Edits to an antibody Fv against a Burkholderiales 2Fe-2S ferredoxin-type domain-containing protein

Target sequence: MPSCQAQLQPSGLSFTVQPGQSLLEAALASGIFMARSCRNGTCRACMCRLASGQVRYRVEWPGLSPDEKDEGWTLPCVALPQGDVVLVAPSARRLGDDGGT

Starting Fv: VH: QVQLQESGPGLVKPSETLSLTCTVSGGSISSGNTDWGWIRQPPGKGLEWIGSIHHNGLKYYNPSLKSRVTISVDTSKNQFSLKMNSMTAADTAVYYCARLDLKELKSDSGKLVKPLAYWGQGTLVTVSS VL: QSALTQPPSVSGAPGQRVAISCTGSSANFGDDSYIHWYQQLPRTAPKLLIYGNDNRASGVPDRFSGSQSGTSASLVITGLQPEDEADYFCQSTDRKLDAAVFGTGTKVTVL

Predicted complex (target, then binder):
């Protein structure tokens, strides 16, 4: 399975997603903070907009309604990209920028 | 151990609203990683899922019933409820409440499912003029 | 909102093997589908038997096993016992509709 690219708006940050990684896992592996809490799709803390691309979910019953999925909401903690994606994640930032990288 | 008990009227007149409550004991309805569901079974027939409520408040409904079903939670009473409007004879069934548990699969690491892990005893609701 | 298809009944003598099929359309029973199985003894509530295609619930004997391939799943009972006489239901989740869908049910008769 090929890797794909994720781009974050408005920050402009991007990262590679390896096969089998969630968007959150790939972001953290690339040193990028994204909002999170439960990591199993139930608390909605990671919820953000999918501006382009498609995802599938590693969990049954992710914490999104059908209407929210249709409106473009996603849960990066359990979302597996199916090709390149663009996310609207305004709180995303590179980890360690304040700690003297 | 968690137990679920359905309560409500056993008889409903046609066109009226069914109101059922499920009381949860031996655990909190607010605990994470669980959802709460309603299922029915007409006498001698199969199971039909009515709807579920996620512990974060999201609701999922059987599309064929969605227009007349509401599921709600009362955390102070450790209960969740079903309302179903416009009852007909076709709605006569045993109604079950259930808990859906988040389970990780051993054979497909990192995958999570939510089967109906615990069921109440069921309560028969008859719709009769 | 199509039900999953199961045979109406299967039967076997004590000690024999029975298998129950569960089939669906590709819309409701596609890739990444997880099938759960429930046992309903006479005049009782269903109970979880198998979850996620092939995982036994707590307390379920290892003579029960499940599998899934394509749009089909199977529950197998080996070493059939009189107490296994019950109705068995499969269940999937329609990921487009976010809806649970049950199979039509199979009565297992022990001869």
């Amino acid at each position: 399975m090929p890797s794909c690219q994720a781009q974050l708006q408005p920050s402009g940050l991007s990262f590679t997603v390896q096969p089998g990684q969630s968007l959150l896992e790939a972001a953290l592996a690339s040193g990028i903070f994204m909002a999170r809490s439960c990591r199993n799709g139930t608390c909605r803390a990671c919820m953000c907009r999918l501006a382009s691309g498609q995802v599938r979910y590693r969990v049954e019953w992710p914490g999104l309604s059908p209407d929210e999925k249709d409106e473009g909401w996603t849960l990066p903690c359990v979302a597996l990209p199916q090709g390149d994606v663009v996310l609207v994640a305004p709180s995303a930032r590179r980890l360690g920028d304040d700690g003297g990288t | 151990q968690v137990q679920l008990q359905e309560s409500g009227p056993g008889l409903v007149k046609p066109s009226e609203t069914l109101s059922l409550t499920c009381t949860v004991s031996g655990g909190s309805i607010s605990s994470g990683n669980t959802d709460w569901g309603w299922i029915r079974q007409p006498p001698g027939k199969g199971l039909e899922w009515i709807g579920s409520i996620h512990h974060n408040g999201l609701k999922y409904y059987n599309p064929s019933l969605k227009s007349r079903v509401t599921i709600s939670v009362d955390t102070s009473k450790n209960q969740f409820s079903l309302k179903m409007n416009s009852m007909t004879a076709a709605d006569t069934a045993v109604y079950y409440c259930a808990r859906l548990d988040l389970k990780e699969l051993k054979s497909d690491s990192g995958k999570l499912v939510k089967p109906l892990a615990y069921w109440g005893q069921g309560t028969l609701v008859t719709v009769s003029s | 909102q199509s039900a999953l298809t199961q045979p109406p009944s299967v039967s076997g003598a004590p000690g024999q093997r029975v298998a129950i099929s569960c089939t669906g359309s590709s819309a409701n029973f596609g890739d990444d589908s997880y099938i759960h199985w429930y046992q309903q003894l006479p005049r009782t509530a269903p109970k979880l038997l198998i979850y996620g295609n092939d995982n036994r619930a707590s307390g379920v004997p290892d003579r029960f096993s499940g599998s899934q391939s394509g749009t089909s799943a199977s529950l197998v009972i080996t070493g059939l016992q009189p107490e296994d006489e019950a109705d068995y239901f499969c269940q999937s989740t329609d990921r487009k509709l976010d809806a649970a869908v049950f199979g039509t049910g199979t009565k297992v008769t022990v001869l």

The site on this ferredoxin-type protein was mostly loop, comprising Asn40, Thr42 and a stretch from Arg56 to Lys69, in which Glu60 and Trp61 met both antibody chains. Binder residues are marked HC (heavy chain) or LC (light chain), and unmarked residues belong to the target. Numbering is sequential along each chain. All structures and binding outcomes were computed predictions, not measurements.

The HC G32D mutant was predicted to interact more strongly than the starting design and became the current lead. The CDR-H1 glycine had made no lasting contact, and the aspartate only grazed Asn40 and Thr42, so the contacts did not explain the gain.

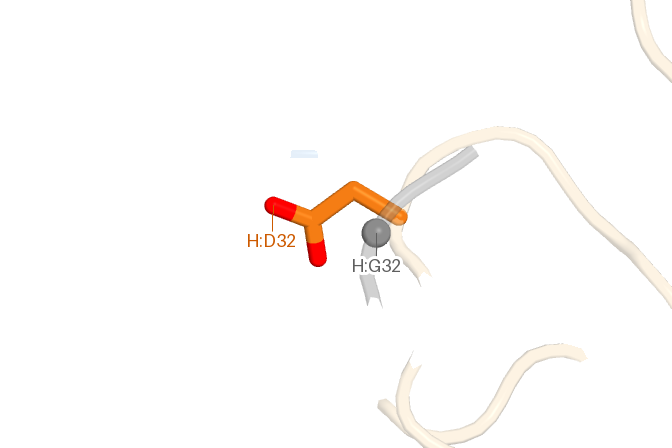
HC G32D, with the old residue in gray and the new in orange; target residues, blue in close-ups, were too distant to draw. Dashes in these pictures mark polar contacts in a single prediction; only those that persist from model to model count as bonds in the text.

The HC S52R mutant engaged the target less strongly in the prediction than the current lead did. The CDR-H2 serine had no steady partner, whereas the arginine lay against Trp61. However, HC Trp49 and HC Leu100 lost their contacts with that tryptophan, and HC His54 left Thr42. The long, charged side chain probably displaced better-suited neighbors.

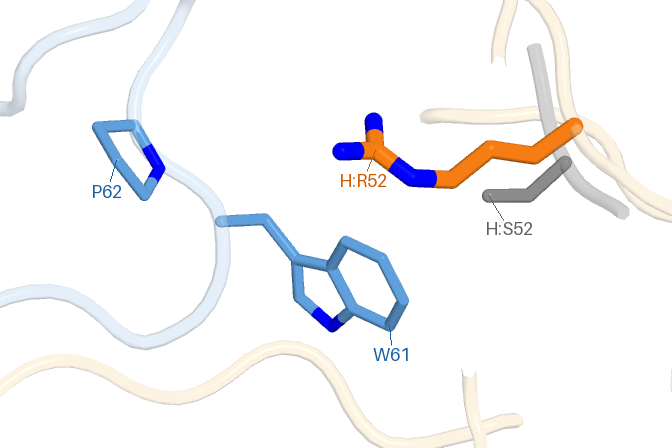
HC S52R with target Trp61 and Pro62.

The HC D35I/LC D31P mutant was expected to bind more weakly than the current lead. HC Ile35 in CDR-H1 packed against Trp61 and LC Pro31 in CDR-L1 against Arg56, residues the aspartates had only brushed. The pose shifted, adding contacts at Thr42 but separating HC Leu58 from Ser65, HC Leu100 from Trp61 and HC Leu102 from Asn40. Those losses may have outweighed the new packing, though neither edit could be blamed individually.

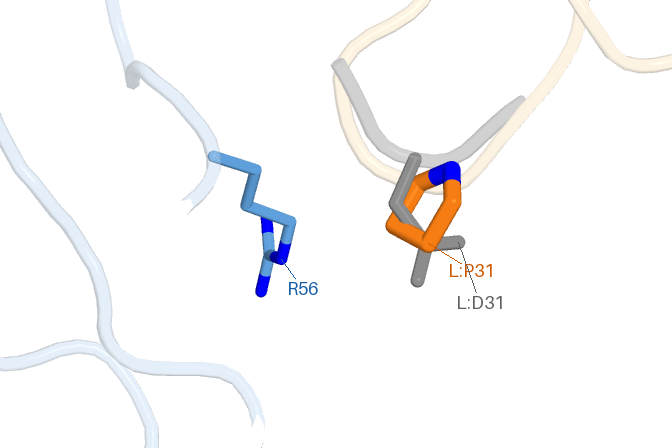
LC D31P with target Arg56.

Carrying HC L100V/LC A100V, the binder underperformed the current lead in predicted binding. Both original residues, in CDR-H3 and CDR-L3, had touched Trp61. The shorter HC Val100 no longer reached it, while the bulkier LC Val100 stayed in contact, and HC Lys114 gained a hydrogen bond to the Trp61 backbone. Together, the branched valines probably fitted the indole ring less well.

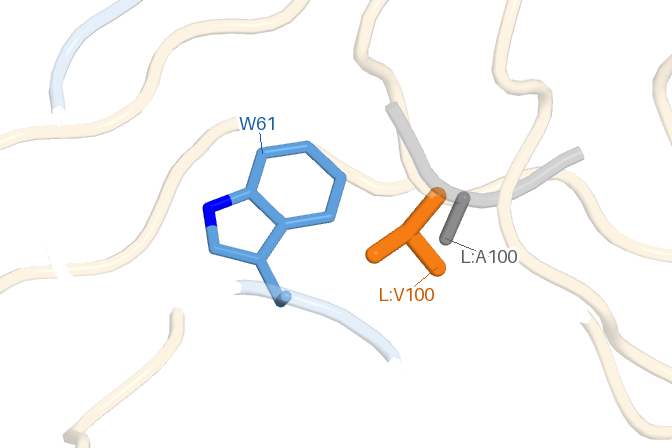
LC A100V with target Trp61.

Under HC G110R, the modelled interface became stronger, and this mutant took over as the current lead. The CDR-H3 glycine had scarcely reached Arg58. The arginine lay against it, despite their like charges, and formed a salt bridge with Glu25. LC Tyr34 also gained packing and a hydrogen bond at Arg58, while HC Lys111 and HC Leu112 lost their contacts there and HC Leu100 left Trp61. Reaching the acidic Glu25 was a plausible source of the gain.

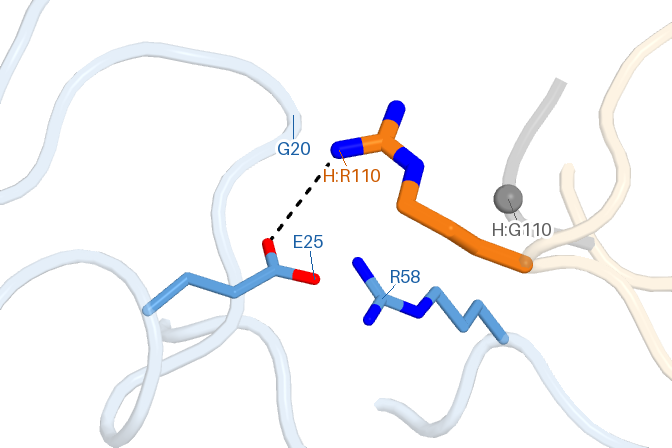
HC G110R with target Gly20, Glu25 and Arg58.

LC D98E was a probable wash for predicted binding and was not kept. The CDR-L3 glutamate preserved the aspartate's salt bridge with Lys69 and its contact with Pro66, and the longer side chain also reached Trp61. Meanwhile, HC His54 lost contact with Thr42, which may have offset the addition.

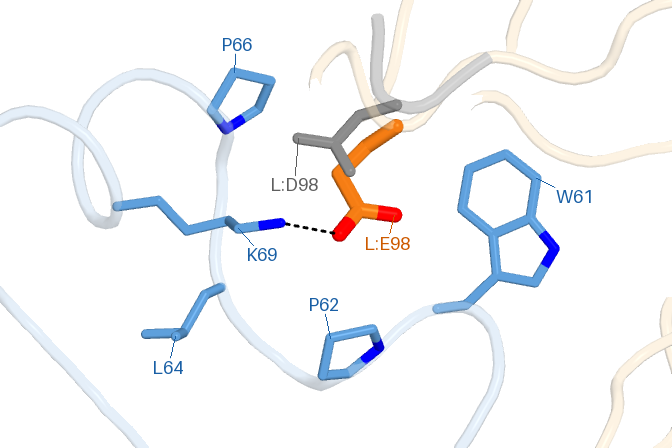
LC D98E with target Trp61, Pro66 and Lys69.

The interaction made by the HC V113H mutant lost predicted strength against the current lead. Valine and histidine both rested against Glu60 from this CDR-H3 position, so the contacts offered no explanation. The larger, more polar ring may simply have fitted less well.

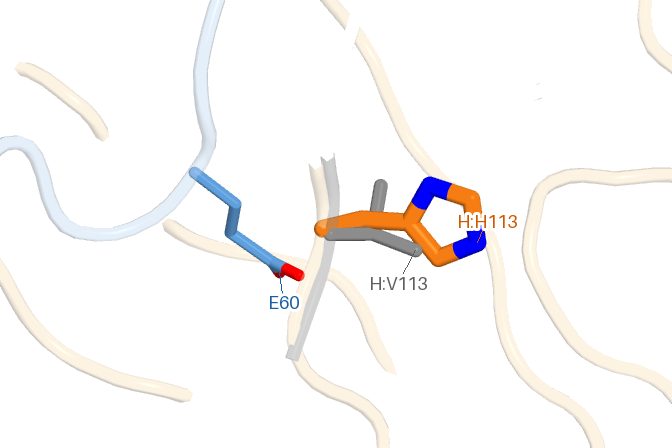
HC V113H with target Glu60.

The HC D35Y/LC D98E mutant was computed to engage the target more strongly than the current lead, and both edits were carried forward. HC Asp35 had lacked a stable contact, but the tyrosine packed against Thr42 and hydrogen-bonded to it. LC Glu98 retained Pro66 and Lys69, packed against Trp61 and bonded to it through its own backbone. HC Ser52 and HC Leu100 also met Trp61, HC Leu58 exchanged Ser65 for Arg44, and HC Tyr60 left Pro66. Because LC D98E alone had been neutral, the gain probably came from the tyrosine, by itself or in concert with the glutamate.

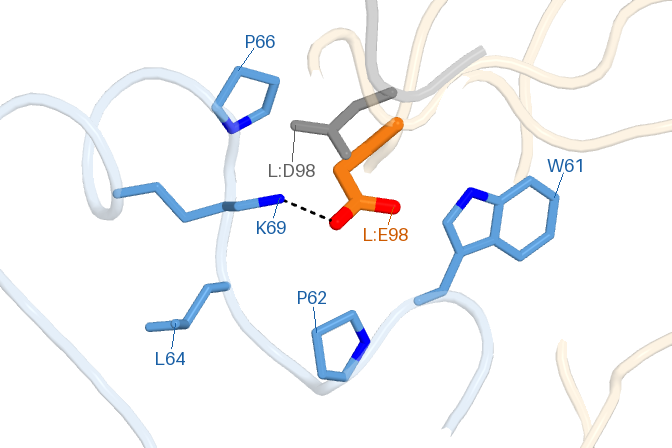
LC D98E in the double mutant, with target Trp61, Pro66 and Lys69.

Weaker binding than that of the current lead was predicted when the CDR-H2 tyrosine was replaced, as follows: HC Y60L.

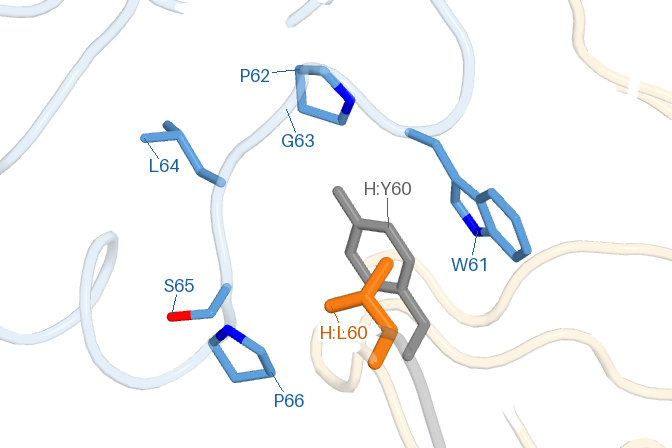
HC Y60L with target residues Trp61 through Pro66.

With HC R110Y, the binder fell far short of the current lead in predicted binding. The tyrosine still lay against Arg58, but the Glu25 salt bridge and the backbone hydrogen bond to Arg58 were gone. HC Glu104 also lost its packing with Arg39, as did LC Asp32 with Tyr57. New contacts from HC Asn33 and LC Glu98 did not compensate, suggesting that bulk could not substitute for the arginine's charge.

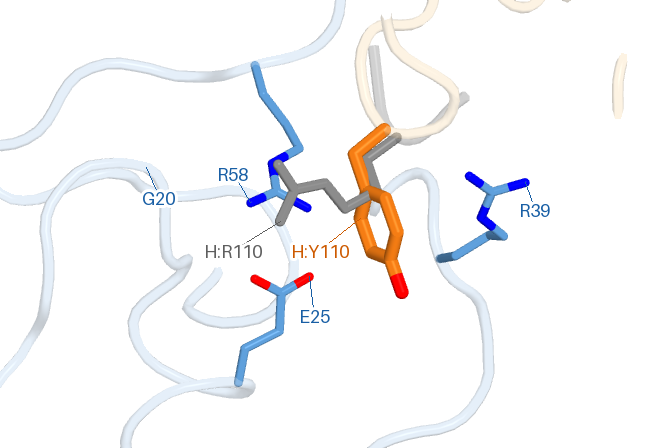
HC R110Y with target Glu25, Arg39 and Arg58.

Under HC K114F/LC E98N, the modelled interface became weaker than the current lead's. HC Phe114 in CDR-H3 touched Asn40 and Trp61 and kept its backbone bond to Glu60, but lacked the lysine's side-chain hydrogen bonds to the Glu60 and Trp61 backbone. LC Asn98 bonded to the Leu64 backbone, but left Pro66 and reduced the Lys69 salt bridge to a hydrogen bond. HC Tyr35 also lost its bond to Thr42. Either edit could have been responsible.

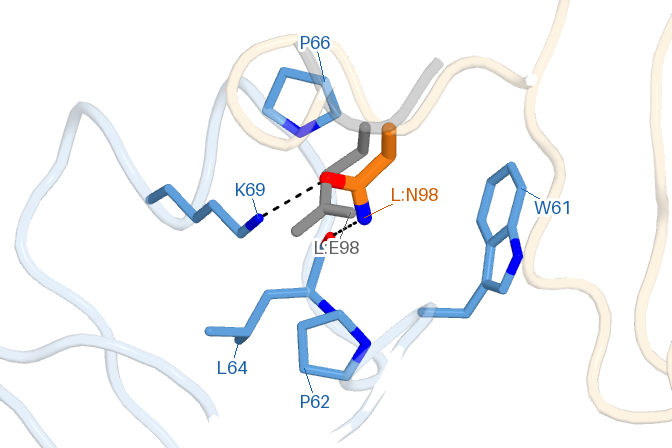
LC E98N with target Trp61, Leu64, Pro66 and Lys69.

LC Y34E was a probable impairment to the current lead's predicted binding. The CDR-L1 tyrosine had hydrogen-bonded to the Arg58 backbone and lain against Glu60, whereas the glutamate made only glancing contact with Glu60. HC Arg110 also lost its backbone bond to Arg58. Removing the ring and placing an acid near another acid may both have contributed.

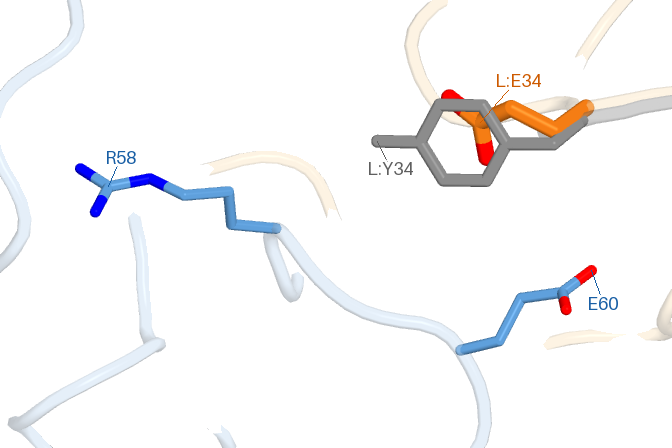
LC Y34E with target Arg58 and Glu60.

The LC D32L mutant roughly kept the predicted strength of the current lead, which remained in place. The CDR-L1 leucine still packed against Arg56 and Arg58 but gave up the aspartate's Tyr57 contact and Arg56 salt bridge, while HC Asn33 gained a hydrogen bond to Asn40. This salt bridge therefore appeared dispensable.

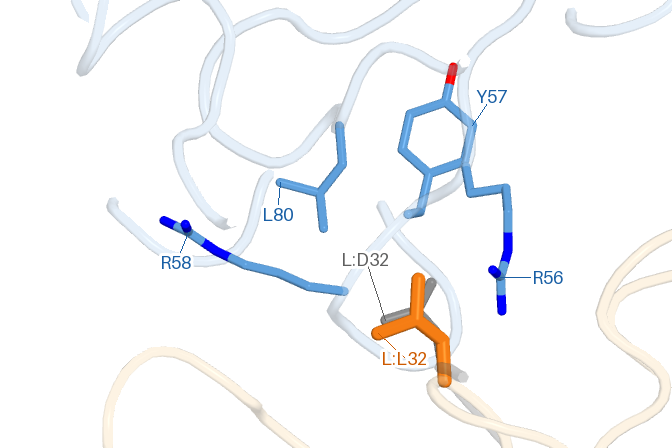
LC D32L with target Arg56, Tyr57 and Arg58.

The HC P115N mutant was predicted to engage the target far less strongly than the current lead. The proline had only skimmed Glu60, and the mutant could not be placed reliably on the target, so its contacts were unknown. The rigid proline may have held CDR-H3 in shape for the preceding residues to meet Glu60 and Trp61.

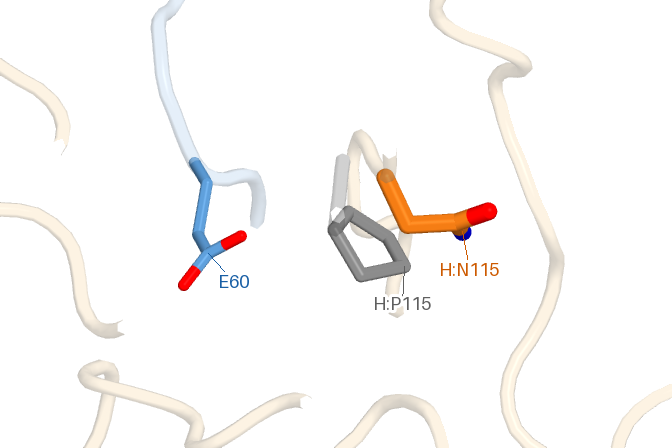
HC P115N with target Glu60.

The LC K96D mutant was expected to show weaker binding than the current lead. The CDR-L3 lysine had made marginal contact with Pro66 and Lys69, and the aspartate found no steady partner, even in the oppositely charged Lys69. The effect was probably indirect, since HC Ser52 and HC Leu100 left Trp61 and HC Arg110 lost its backbone bond to Arg58.

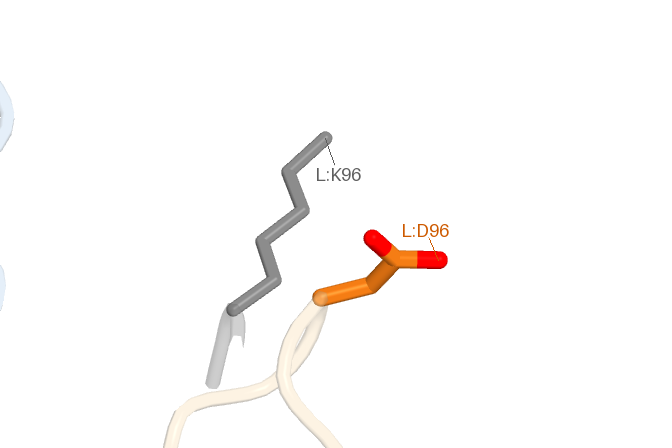
LC K96D, with no target residue near enough to draw.

Carrying HC R110D, the binder greatly underperformed the current lead in predicted binding. The aspartate lost the Glu25 salt bridge and hardly reached Arg58. LC Tyr34 let go of Arg58 and Glu60, and HC Tyr35 lost its bond to Thr42. Together with the glycine and tyrosine results, this suggested that the position needed both length and positive charge.

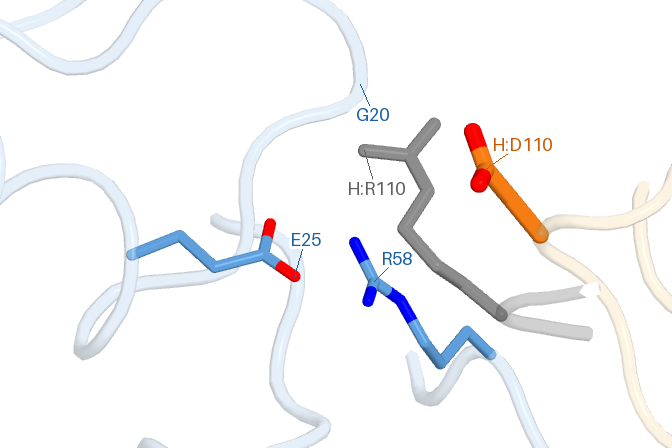
HC R110D with target Gly20, Glu25 and Arg58.

The best design overall carried HC G32D/D35Y/G110R and LC D98E. It was predicted to bind far better than the starting Fv, with moderate confidence in the modelled interface.

Final Fv: VH: QVQLQESGPGLVKPSETLSLTCTVSGGSISSDNTYWGWIRQPPGKGLEWIGSIHHNGLKYYNPSLKSRVTISVDTSKNQFSLKMNSMTAADTAVYYCARLDLKELKSDSRKLVKPLAYWGQGTLVTVSS VL: QSALTQPPSVSGAPGQRVAISCTGSSANFGDDSYIHWYQQLPRTAPKLLIYGNDNRASGVPDRFSGSQSGTSASLVITGLQPEDEADYFCQSTDRKLEAAVFGTGTKVTVL

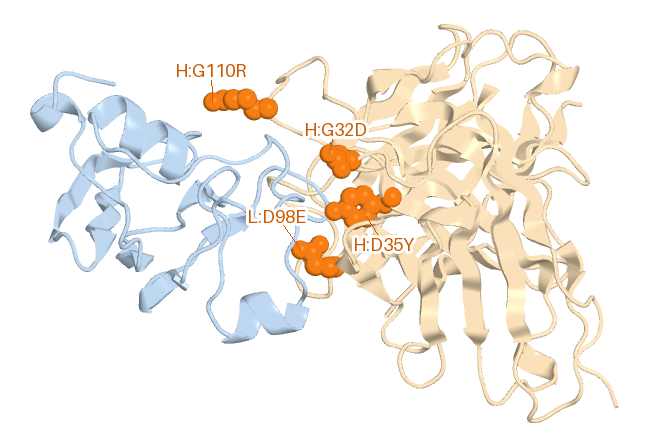
The final complex, with the target in pale blue, the binder in pale orange and the changed side chains as orange spheres.

The predictions favored a binder that surrounded Trp61 with HC Trp49, HC Tyr60, HC Leu100, HC Lys114 and LC Ala100, and hydrogen-bonded to Glu60 through LC His36 and LC Thr93. Around this core, they favored a long, positive HC Arg110 reaching Glu25, and side chains able both to pack and to hydrogen-bond: HC Tyr35 at Thr42, HC Tyr60 at Gly63 and Leu64, and LC Tyr34 at Arg58 and Glu60. A leucine replacing HC Tyr60 touched Trp61 and Ser65 but had no hydroxyl for the Gly63 and Leu64 backbone, and HC Tyr35 lost Thr42, which probably explained its weaker predicted binding. HC Asp32 was preferred for unclear reasons, either acid served opposite Lys69 at LC position 98, and LC position 32 tolerated leucine. The predictions argued most strongly against replacing HC Arg110 or HC Pro115. They also disfavored crowding Trp61 with arginine, removing the bonding tyrosines, putting histidine in place of HC Val113 and reversing the charge of LC Lys96.